Designing a small protein to bind a DUF1805 domain

The target was a DUF1805 domain-containing protein from Methanosarcinales.

Target sequence: MKIRLSGGEAHCYLIPIEPAPLIVIAARRGFVMCGYLDMRAVEEMGVAAAKVRGVHSFNDVLNAQIVEATSCARQMGVSVGMRGKDALERMC

Starting binder sequence: QRSEERYDRIIEIGIEIYRDLGGSEQAKAALALFLIFLLRQPGIPVPSIERRFRRFLELMSDPDEARRFLEKDIGPYVPPEHIEVLLKFLRDQQ

Predicted starting complex, target first:
């Protein structure tokens, strides 16, 4: 599924698993992912990524607050407490 | 069973992300994260690991690139017995 952001398109993926779905929204330069995101792994890979928690839909991810972000994402202007949509806009 | 179907769907989505983003650095990272999630699942049978991972390996045409990806990006985060199955598979393809 695609969604439109001010800076471009993002691709949305949802896998219905228990106890909460696995959700990723990927912009051109990085992505926001649910609590399943392994922050240590993605930091070591040197890519822009940010984690949200307590999400069950794409809309939840867009409105949730970032709880962790990789160094690369922070260099793009992503910060803890930012809305997922705003983080994705920085990574377009 | 239900767990097997969910694992297959994880693999399919990882492949879809990789294709949609044209094999970019972000696509490889997303692929790695899905593989780490899958390979951490308790009780996943060895034949299932090999069968599922073959689809990911087809995205990496260079066996040396696939080996480095497994060893450096995946291996530190998953049980050694699970990653060794995949490394053996790569060696046997050469």
């Amino acid at each position: 599924m695609k969604i439109r952001l001010s800076g471009g398109e993002a691709h949305c993926y949802l896998i219905p698993i228990e106890p909460a779905p696995l959700i990723v929204i990927a912009a051109r330069r990085g992505f926001v992912m649910c609590g399943y995101l392994d922050m240590r792994a993605v930091e070591e890979m040197g890519v822009a990524a940010a984690k949200v928690r307590g999400v069950h839909s794409f809309n939840d991810v867009l409105n949730a607050q970032i709880v962790e972000a990789t160094s690369c994402a922070r260099q793009m202007g992503v910060s803890v407490g930012m809305r997922g949509k705003d983080a994705l806009e920085r990574m377009c | 069973q239900r767990s097997e179907e969910r694992y297959d769907r994880i693999i399919e989505i990882g492949i879809e992300i990789y294709r949609d983003l044209g094999g970019s650095e972000q696509a490889k990272a997303a692929l790695a994260l899905f593989l780490i999630f899958l390979l951490r699942q308790p009780g996943i049978p060895v034949p299932s690991i090999e069968r599922r991972f073959r689809r990911f390996l087809e995205l990496m045409s260079d066996p040396d690139e696939a080996r480095r990806f497994l060893e450096k990006d995946i291996g530190p985060y998953v049980p050694p017995e699970h990653i060794e199955v995949l490394l053996k598979f790569l060696r046997d393809q050469q």

All structures and binding outcomes described here were computed, and none was measured in an experiment.

The first candidate had isoleucine in place of the binder's Arg6 and leucine in place of Phe34, and it was expected to be a much stronger binder than the starting design. Ile6, in the first helix, lay against the target's Ile17 as the arginine had, plausibly a better match for that nonpolar partner. In the second helix, Phe34 had reached the target's Ile15, Leu22 and Val24, whereas leucine kept only Leu22. The binder's Ala30 also met the target's Phe31, so the smaller residue may have let the helix settle differently. Both changes were kept, with their separate effects unknown, and this design became the reference, the best so far and the basis for further changes.

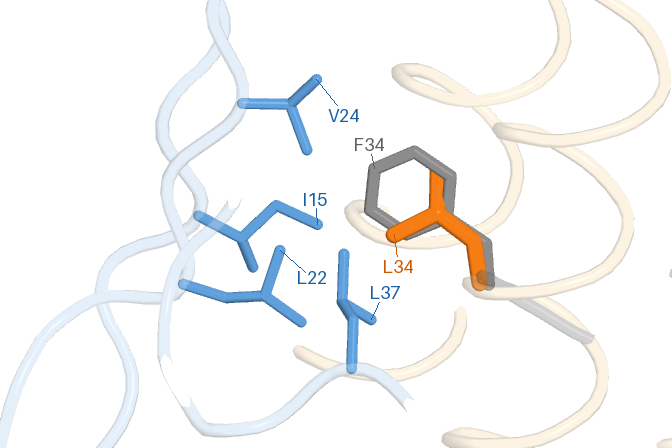
Leucine in place of Phe34 near the target's Ile15, Leu22, Val24 and Leu37, with the old side chain gray, the new one orange and the target's residues blue. These views use one predicted model apiece and draw its polar contacts as dashes; the text goes by what most predictions agree on, which may be fewer bonds.

Valine in place of Glu16, together with leucine in place of Asp73, was predicted to be deleterious. Valine still rested on the target's Tyr13, but Leu73, in the fourth helix, only grazed the target's Met45, which the aspartate had packed against. Making these positions greasier had created no new partners for them, and the reference stood.

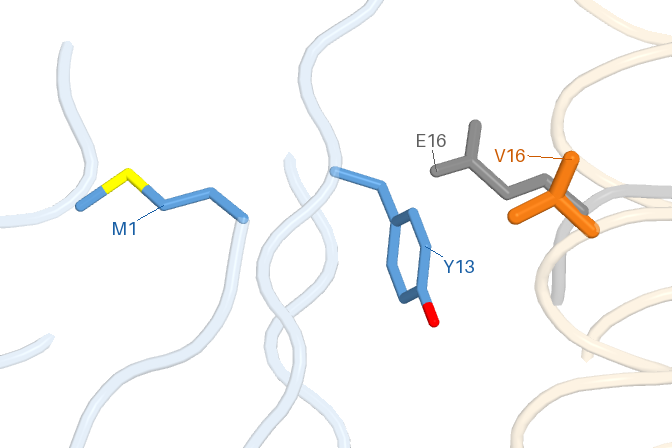
Valine in place of Glu16, with the target's Met1 and Tyr13.

With glycine in place of Ala32 and tyrosine in place of Leu33, the next candidate was computed to be highly unfavorable. In the reference, Ala32 touched the target's Met45, and Leu33 sat among the target's Phe31, Leu37, Asp38 and Val42. No reliable bound arrangement emerged for the candidate, which was dropped. Tyrosine may have been too bulky for the site, or glycine may have loosened the helix.

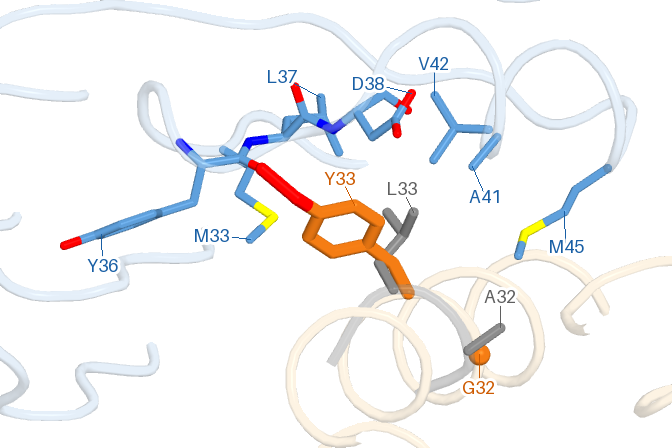
Tyrosine in place of Leu33 and glycine in place of Ala32, near the target's Met33, Leu37, Asp38, Val42 and Met45.

A much weaker binder was expected from alanine in place of Ile13 and valine in place of Leu21. The binder's Ile13 had spanned Tyr13 and Ile15 on a target strand, while alanine reached only Ile15. Valine lost even the light touch that Leu21 had made on the target's His11 and Ala26. Shortening both side chains probably left the first helix poorly seated, and neither change was retained.

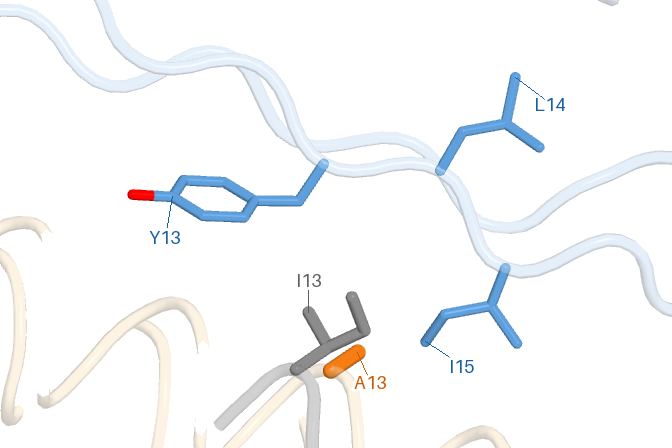
Alanine in place of Ile13, beside the target's Tyr13, Leu14 and Ile15.

Combining valine in place of Glu16 with glycine in place of Ala32 was predicted to be neutral, so the reference stayed. Their respective contacts with the target's Tyr13 and Met45 became faint, while the binder's Ala29 picked up Met45. Since glycine was tolerated here, tyrosine at binder position 33 became the likelier cause of the earlier large loss.

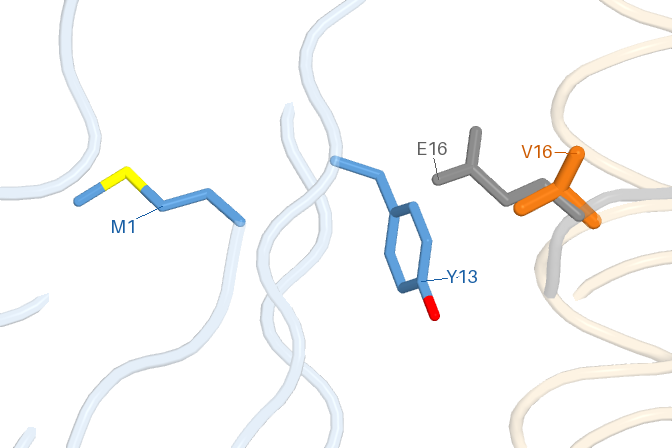
Valine in place of Glu16, shown with the target's Met1 and Tyr13.

Lysine in place of Leu33 and leucine in place of Tyr77 were together computed to be very unfavorable and were discarded. Tyr77, in the fourth helix, had lain against the target's Ala41. The new complex could not be modelled with confidence, so its contacts were unknown. Burying a charge in the largely nonpolar site of Leu33 would be costly, although loss of the aromatic ring might also have mattered.

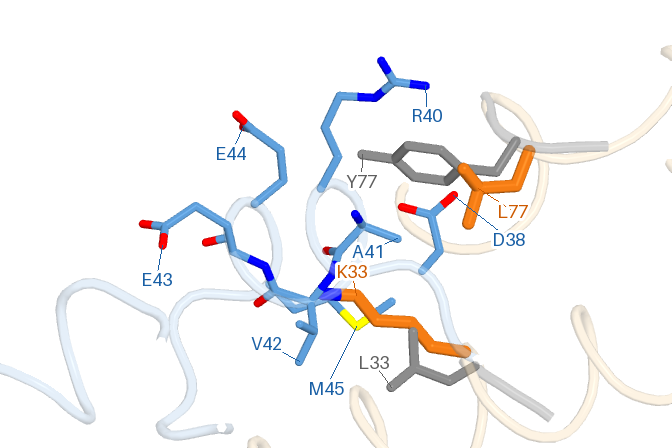
Lysine in place of Leu33 and leucine in place of Tyr77, laid onto the earlier design's pose near the target's Asp38, Ala41, Val42 and Met45.

The candidate with glycine in place of Ala30 and phenylalanine in place of Tyr77 was expected to be a far weaker binder and was set aside. Glycine scarcely reached the target's Phe31, against which the alanine methyl group had rested. Phenylalanine kept the target's Ala41 and added its Arg40, but lacked the tyrosine hydroxyl. The binder's Asp20 also stopped packing on the target's Tyr13. These modest shifts did not fully explain so large a loss.

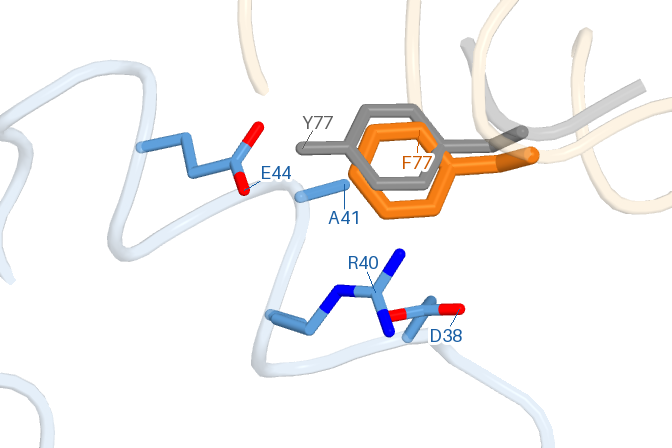
Phenylalanine in place of Tyr77, with the target's Asp38, Arg40, Ala41 and Glu44.

Glutamate in place of Ala30, paired with leucine in place of Arg40, was predicted to be severely deleterious. The pair put a larger, charged group where alanine had met the target's Phe31, and removed the salt bridge between the binder's Arg40 and the target's Asp38. Either could have explained why no dependable binding pose was found. The reference was unchanged.

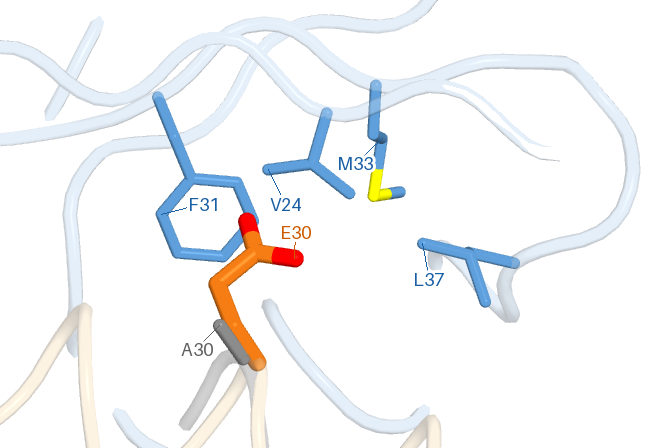
Glutamate in place of Ala30, laid onto the earlier design's pose beside the target's Val24, Phe31, Met33 and Leu37.

Putting phenylalanine in place of the binder's Ile17 and alanine in place of Leu33 was computed to be strongly unfavorable. Phe17 kept the target's Tyr13 and added Val24. Ala33, however, touched only the target's Met33, having lost Phe31, Leu37, Asp38 and Val42. An underfilled pocket seemed the simplest explanation, and both changes were left behind.

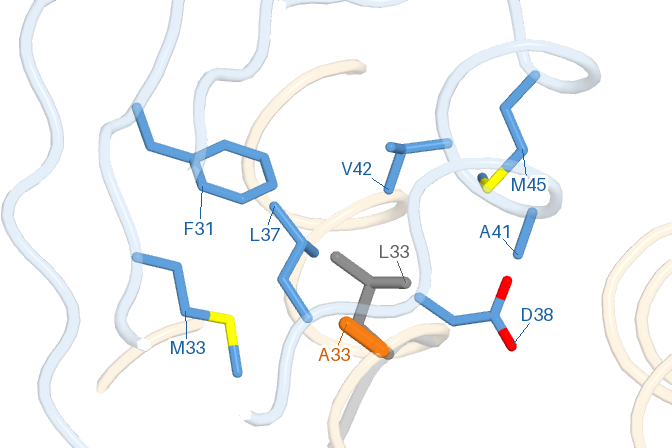
Alanine in place of Leu33, among the target's Phe31, Met33, Leu37, Asp38 and Val42.

Glutamine in place of Leu33 with aspartate in place of Leu34 gave a candidate expected to be a weaker binder, and it was not kept. Glutamine lost the target's Phe31 but retained the other neighbors of the leucine, added Met33 and formed a hydrogen bond to the backbone of Asp38. Asp34 merely brushed the target's Ile15 and Leu22. The new bond probably could not repay the cost of placing polar groups against a hydrophobic surface.

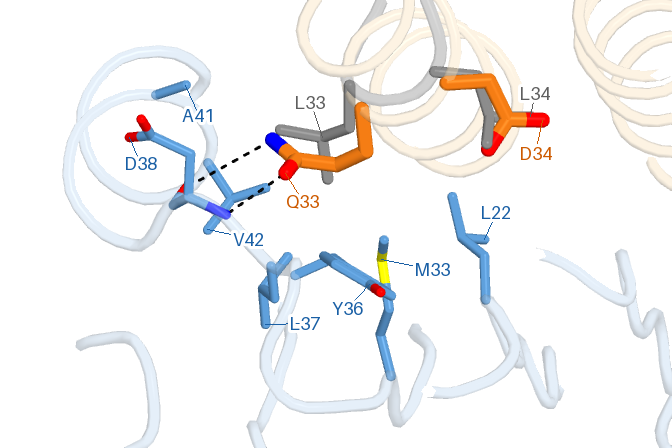
Glutamine in place of Leu33 and aspartate in place of Leu34, near the target's Leu22, Met33, Leu37, Asp38 and Val42.

Threonine in place of both Ile13 and Gln26 was predicted to be beneficial. Unlike alanine, the branched Thr13 preserved contact with both Tyr13 and Ile15 of the target. Gln26, in the second helix, had packed on the target's Arg29 and hydrogen bonded to its backbone, whereas Thr26 lay against Gly30 and Phe31. The binder's Leu33 also gained the target's Met33. Closer seating of the second helix may have accounted for the improvement, and the design with both threonines became the reference.

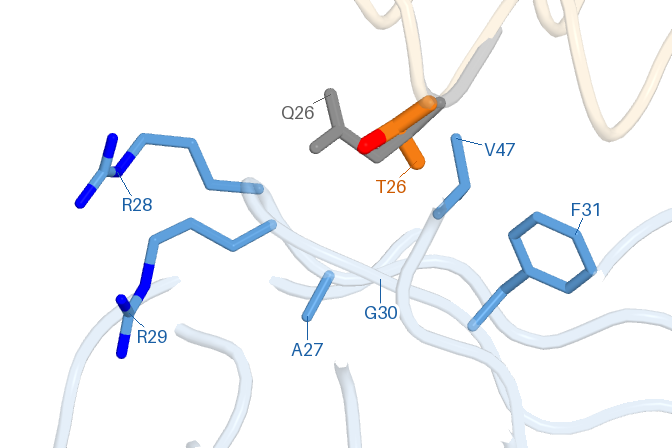
Threonine in place of Gln26, beside the target's Arg29, Gly30 and Phe31.

Leucine in place of Phe53 and valine in place of Tyr77 were jointly computed to be unfavorable and were not adopted. Neither residue at position 53, in the third helix, had a lasting contact with the target, so any effect there presumably ran through the binder's own fold. Valine hardly reached the target's Ala41, which the longer tyrosine had covered.

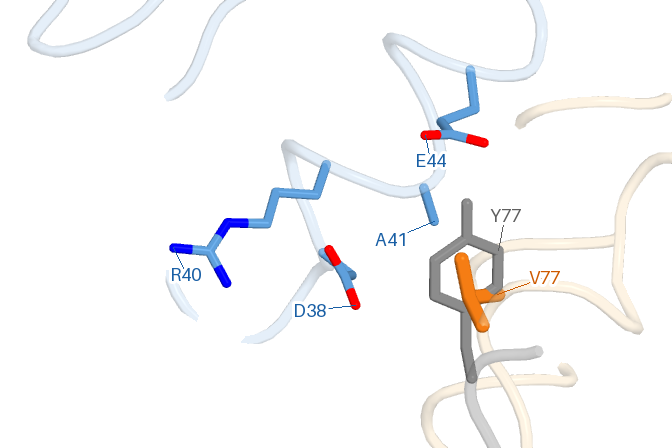
Valine in place of Tyr77, with the target's Asp38, Arg40, Ala41 and Glu44.

The candidate carrying histidine in place of Leu21 and arginine in place of Ile83 was expected to be a stronger binder. Leu21 had by then been resting on the target's Ala26, and histidine kept that contact while adding His11. A flat, polar ring may have suited this edge of the interface. Position 83, in the fifth helix, stayed clear of the target, though an indirect contribution was possible. Elsewhere, the binder's Thr26 gained the target's Arg29, and its Asp73 slipped from the target's Met45. Both changes entered the reference.

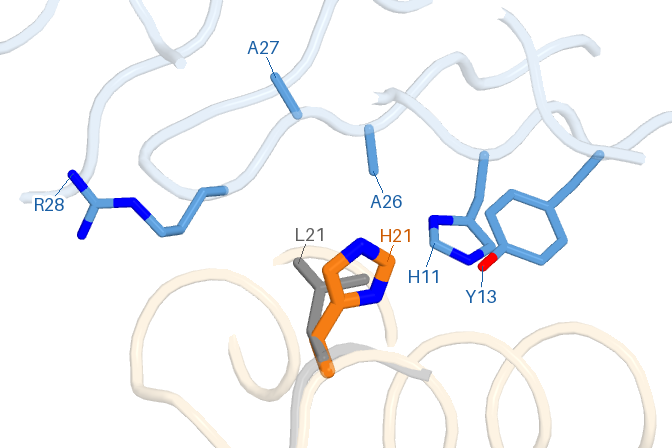
Histidine in place of Leu21, near the target's His11, Tyr13 and Ala26.

Leucine in place of Asp73, this time with phenylalanine in place of Val85, was predicted to be neutral, and the reference stood. Asp73 had only skimmed the target's Met45, leucine made no stable contact, and position 85 remained off the interface. The binder's His21 gained a hydrogen bond to the target's Tyr13, while its Tyr77 lost one that the reference made to the target's Glu44, perhaps an even trade.

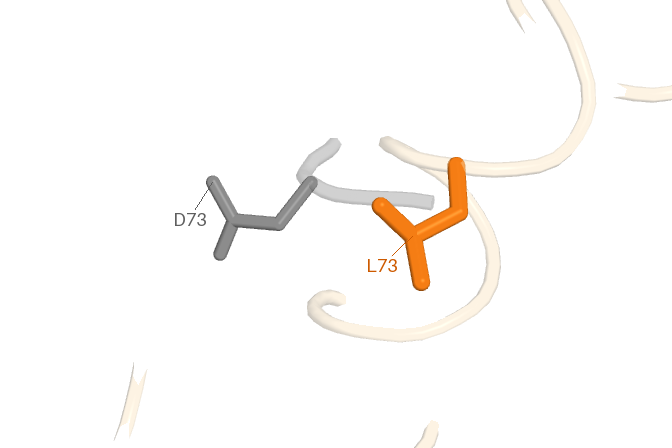
Leucine in place of Asp73, with the old binder laid onto the new pose and no target residue close enough to be drawn.

A far weaker binder was expected with histidine in place of Phe37 and valine in place of Tyr77. Phe37, in the second helix, had packed against the target's Ile17, Leu22 and Tyr36, and the smaller, more polar histidine lost Ile17. Valine touched the target's Ala41 and Met45 but could not hydrogen bond to Glu44. The loss exceeded that of the earlier Val77 candidate, which suggested a cost from histidine, although the backgrounds differed. The pair was rejected.

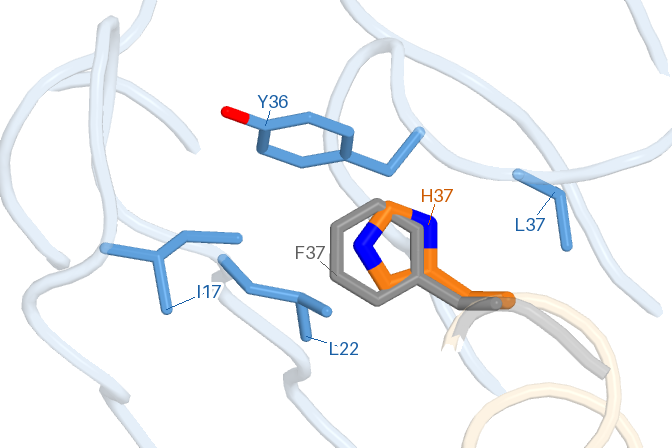
Histidine in place of Phe37, among the target's Ile17, Leu22, Tyr36 and Leu37.

Leucine in place of Arg9 and serine in place of Tyr77 were predicted to be deleterious together. In the first helix, Arg9 had lain along the target's Ile15 and Pro16 and hydrogen bonded to the backbone of Leu14, but leucine kept only Pro16. Serine held on to neither Ala41 nor Glu44 of the target. Both positions appeared to need a longer reach, and the reference was retained.

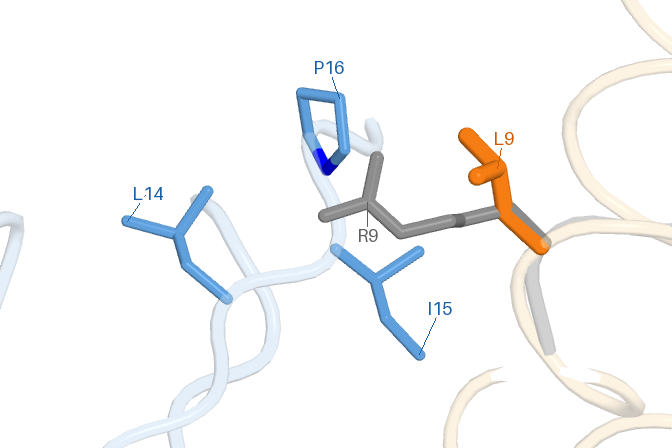
Leucine in place of Arg9, beside the target's Leu14, Ile15 and Pro16.

Methionine in place of Thr26 with tryptophan in place of Phe37 was computed to be unfavorable, and neither was carried forward. Methionine kept the threonine's neighbors and added the target's Ala26. Tryptophan retained the target's Ile17 and Tyr36 but lost Leu22, and the binder's Arg9 came off the target's Pro16. The larger ring may have fitted less deeply, offsetting any gain from methionine.

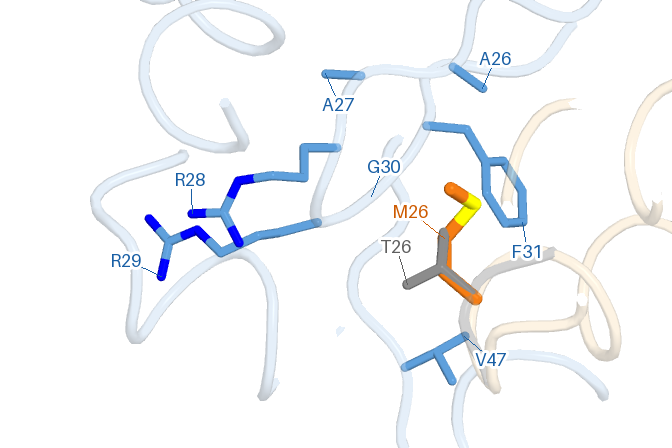
Methionine in place of Thr26, near the target's Ala26, Arg29, Gly30 and Phe31.

The best design overall was therefore the one that introduced His21 and Arg83, and it also carried Ile6, Thr13, Thr26 and Leu34. It was expected to be a much stronger binder than the starting design, and its interface was modelled with confidence.

Final binder sequence: QRSEEIYDRIIETGIEIYRDHGGSETAKAALALLLIFLLRQPGIPVPSIERRFRRFLELMSDPDEARRFLEKDIGPYVPPEHREVLLKFLRDQQ

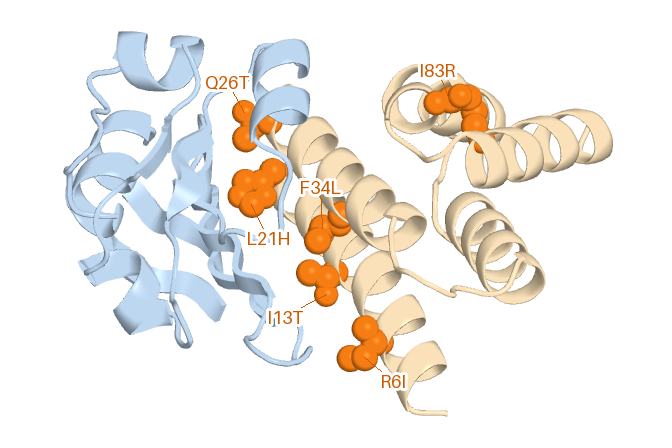
The whole final complex, with the target pale blue, the binder pale orange and the side chains that differ from the start as orange spheres.

Because changes came in pairs, lessons about single positions remained inferences. The predictions favored a second helix with closely fitted nonpolar side chains: Leu33 among the target's Phe31, Met33, Leu37 and Val42, Ala30 against its Phe31, Leu34 against its Leu22, and Phe37 between its Ile17, Leu22 and Tyr36. Compact Thr26 beside the target's Gly30 and the binder's Arg40 paired with the target's Asp38 completed this helix. Along the first helix, they favored nonpolar Ile6 at the target's Ile17, long Arg9 reaching the target's backbone, branched Thr13 across its Tyr13 and Ile15, and His21 near its His11. Every candidate that replaced the binder's Tyr77, beside the target's Ala41 and Glu44, was predicted to be weaker. The predictions argued against resizing the residues at binder positions 30, 33 and 37, placing polar or charged groups on the hydrophobic face of the second helix, or adding hydrophobic side chains at peripheral positions such as 16 and 73.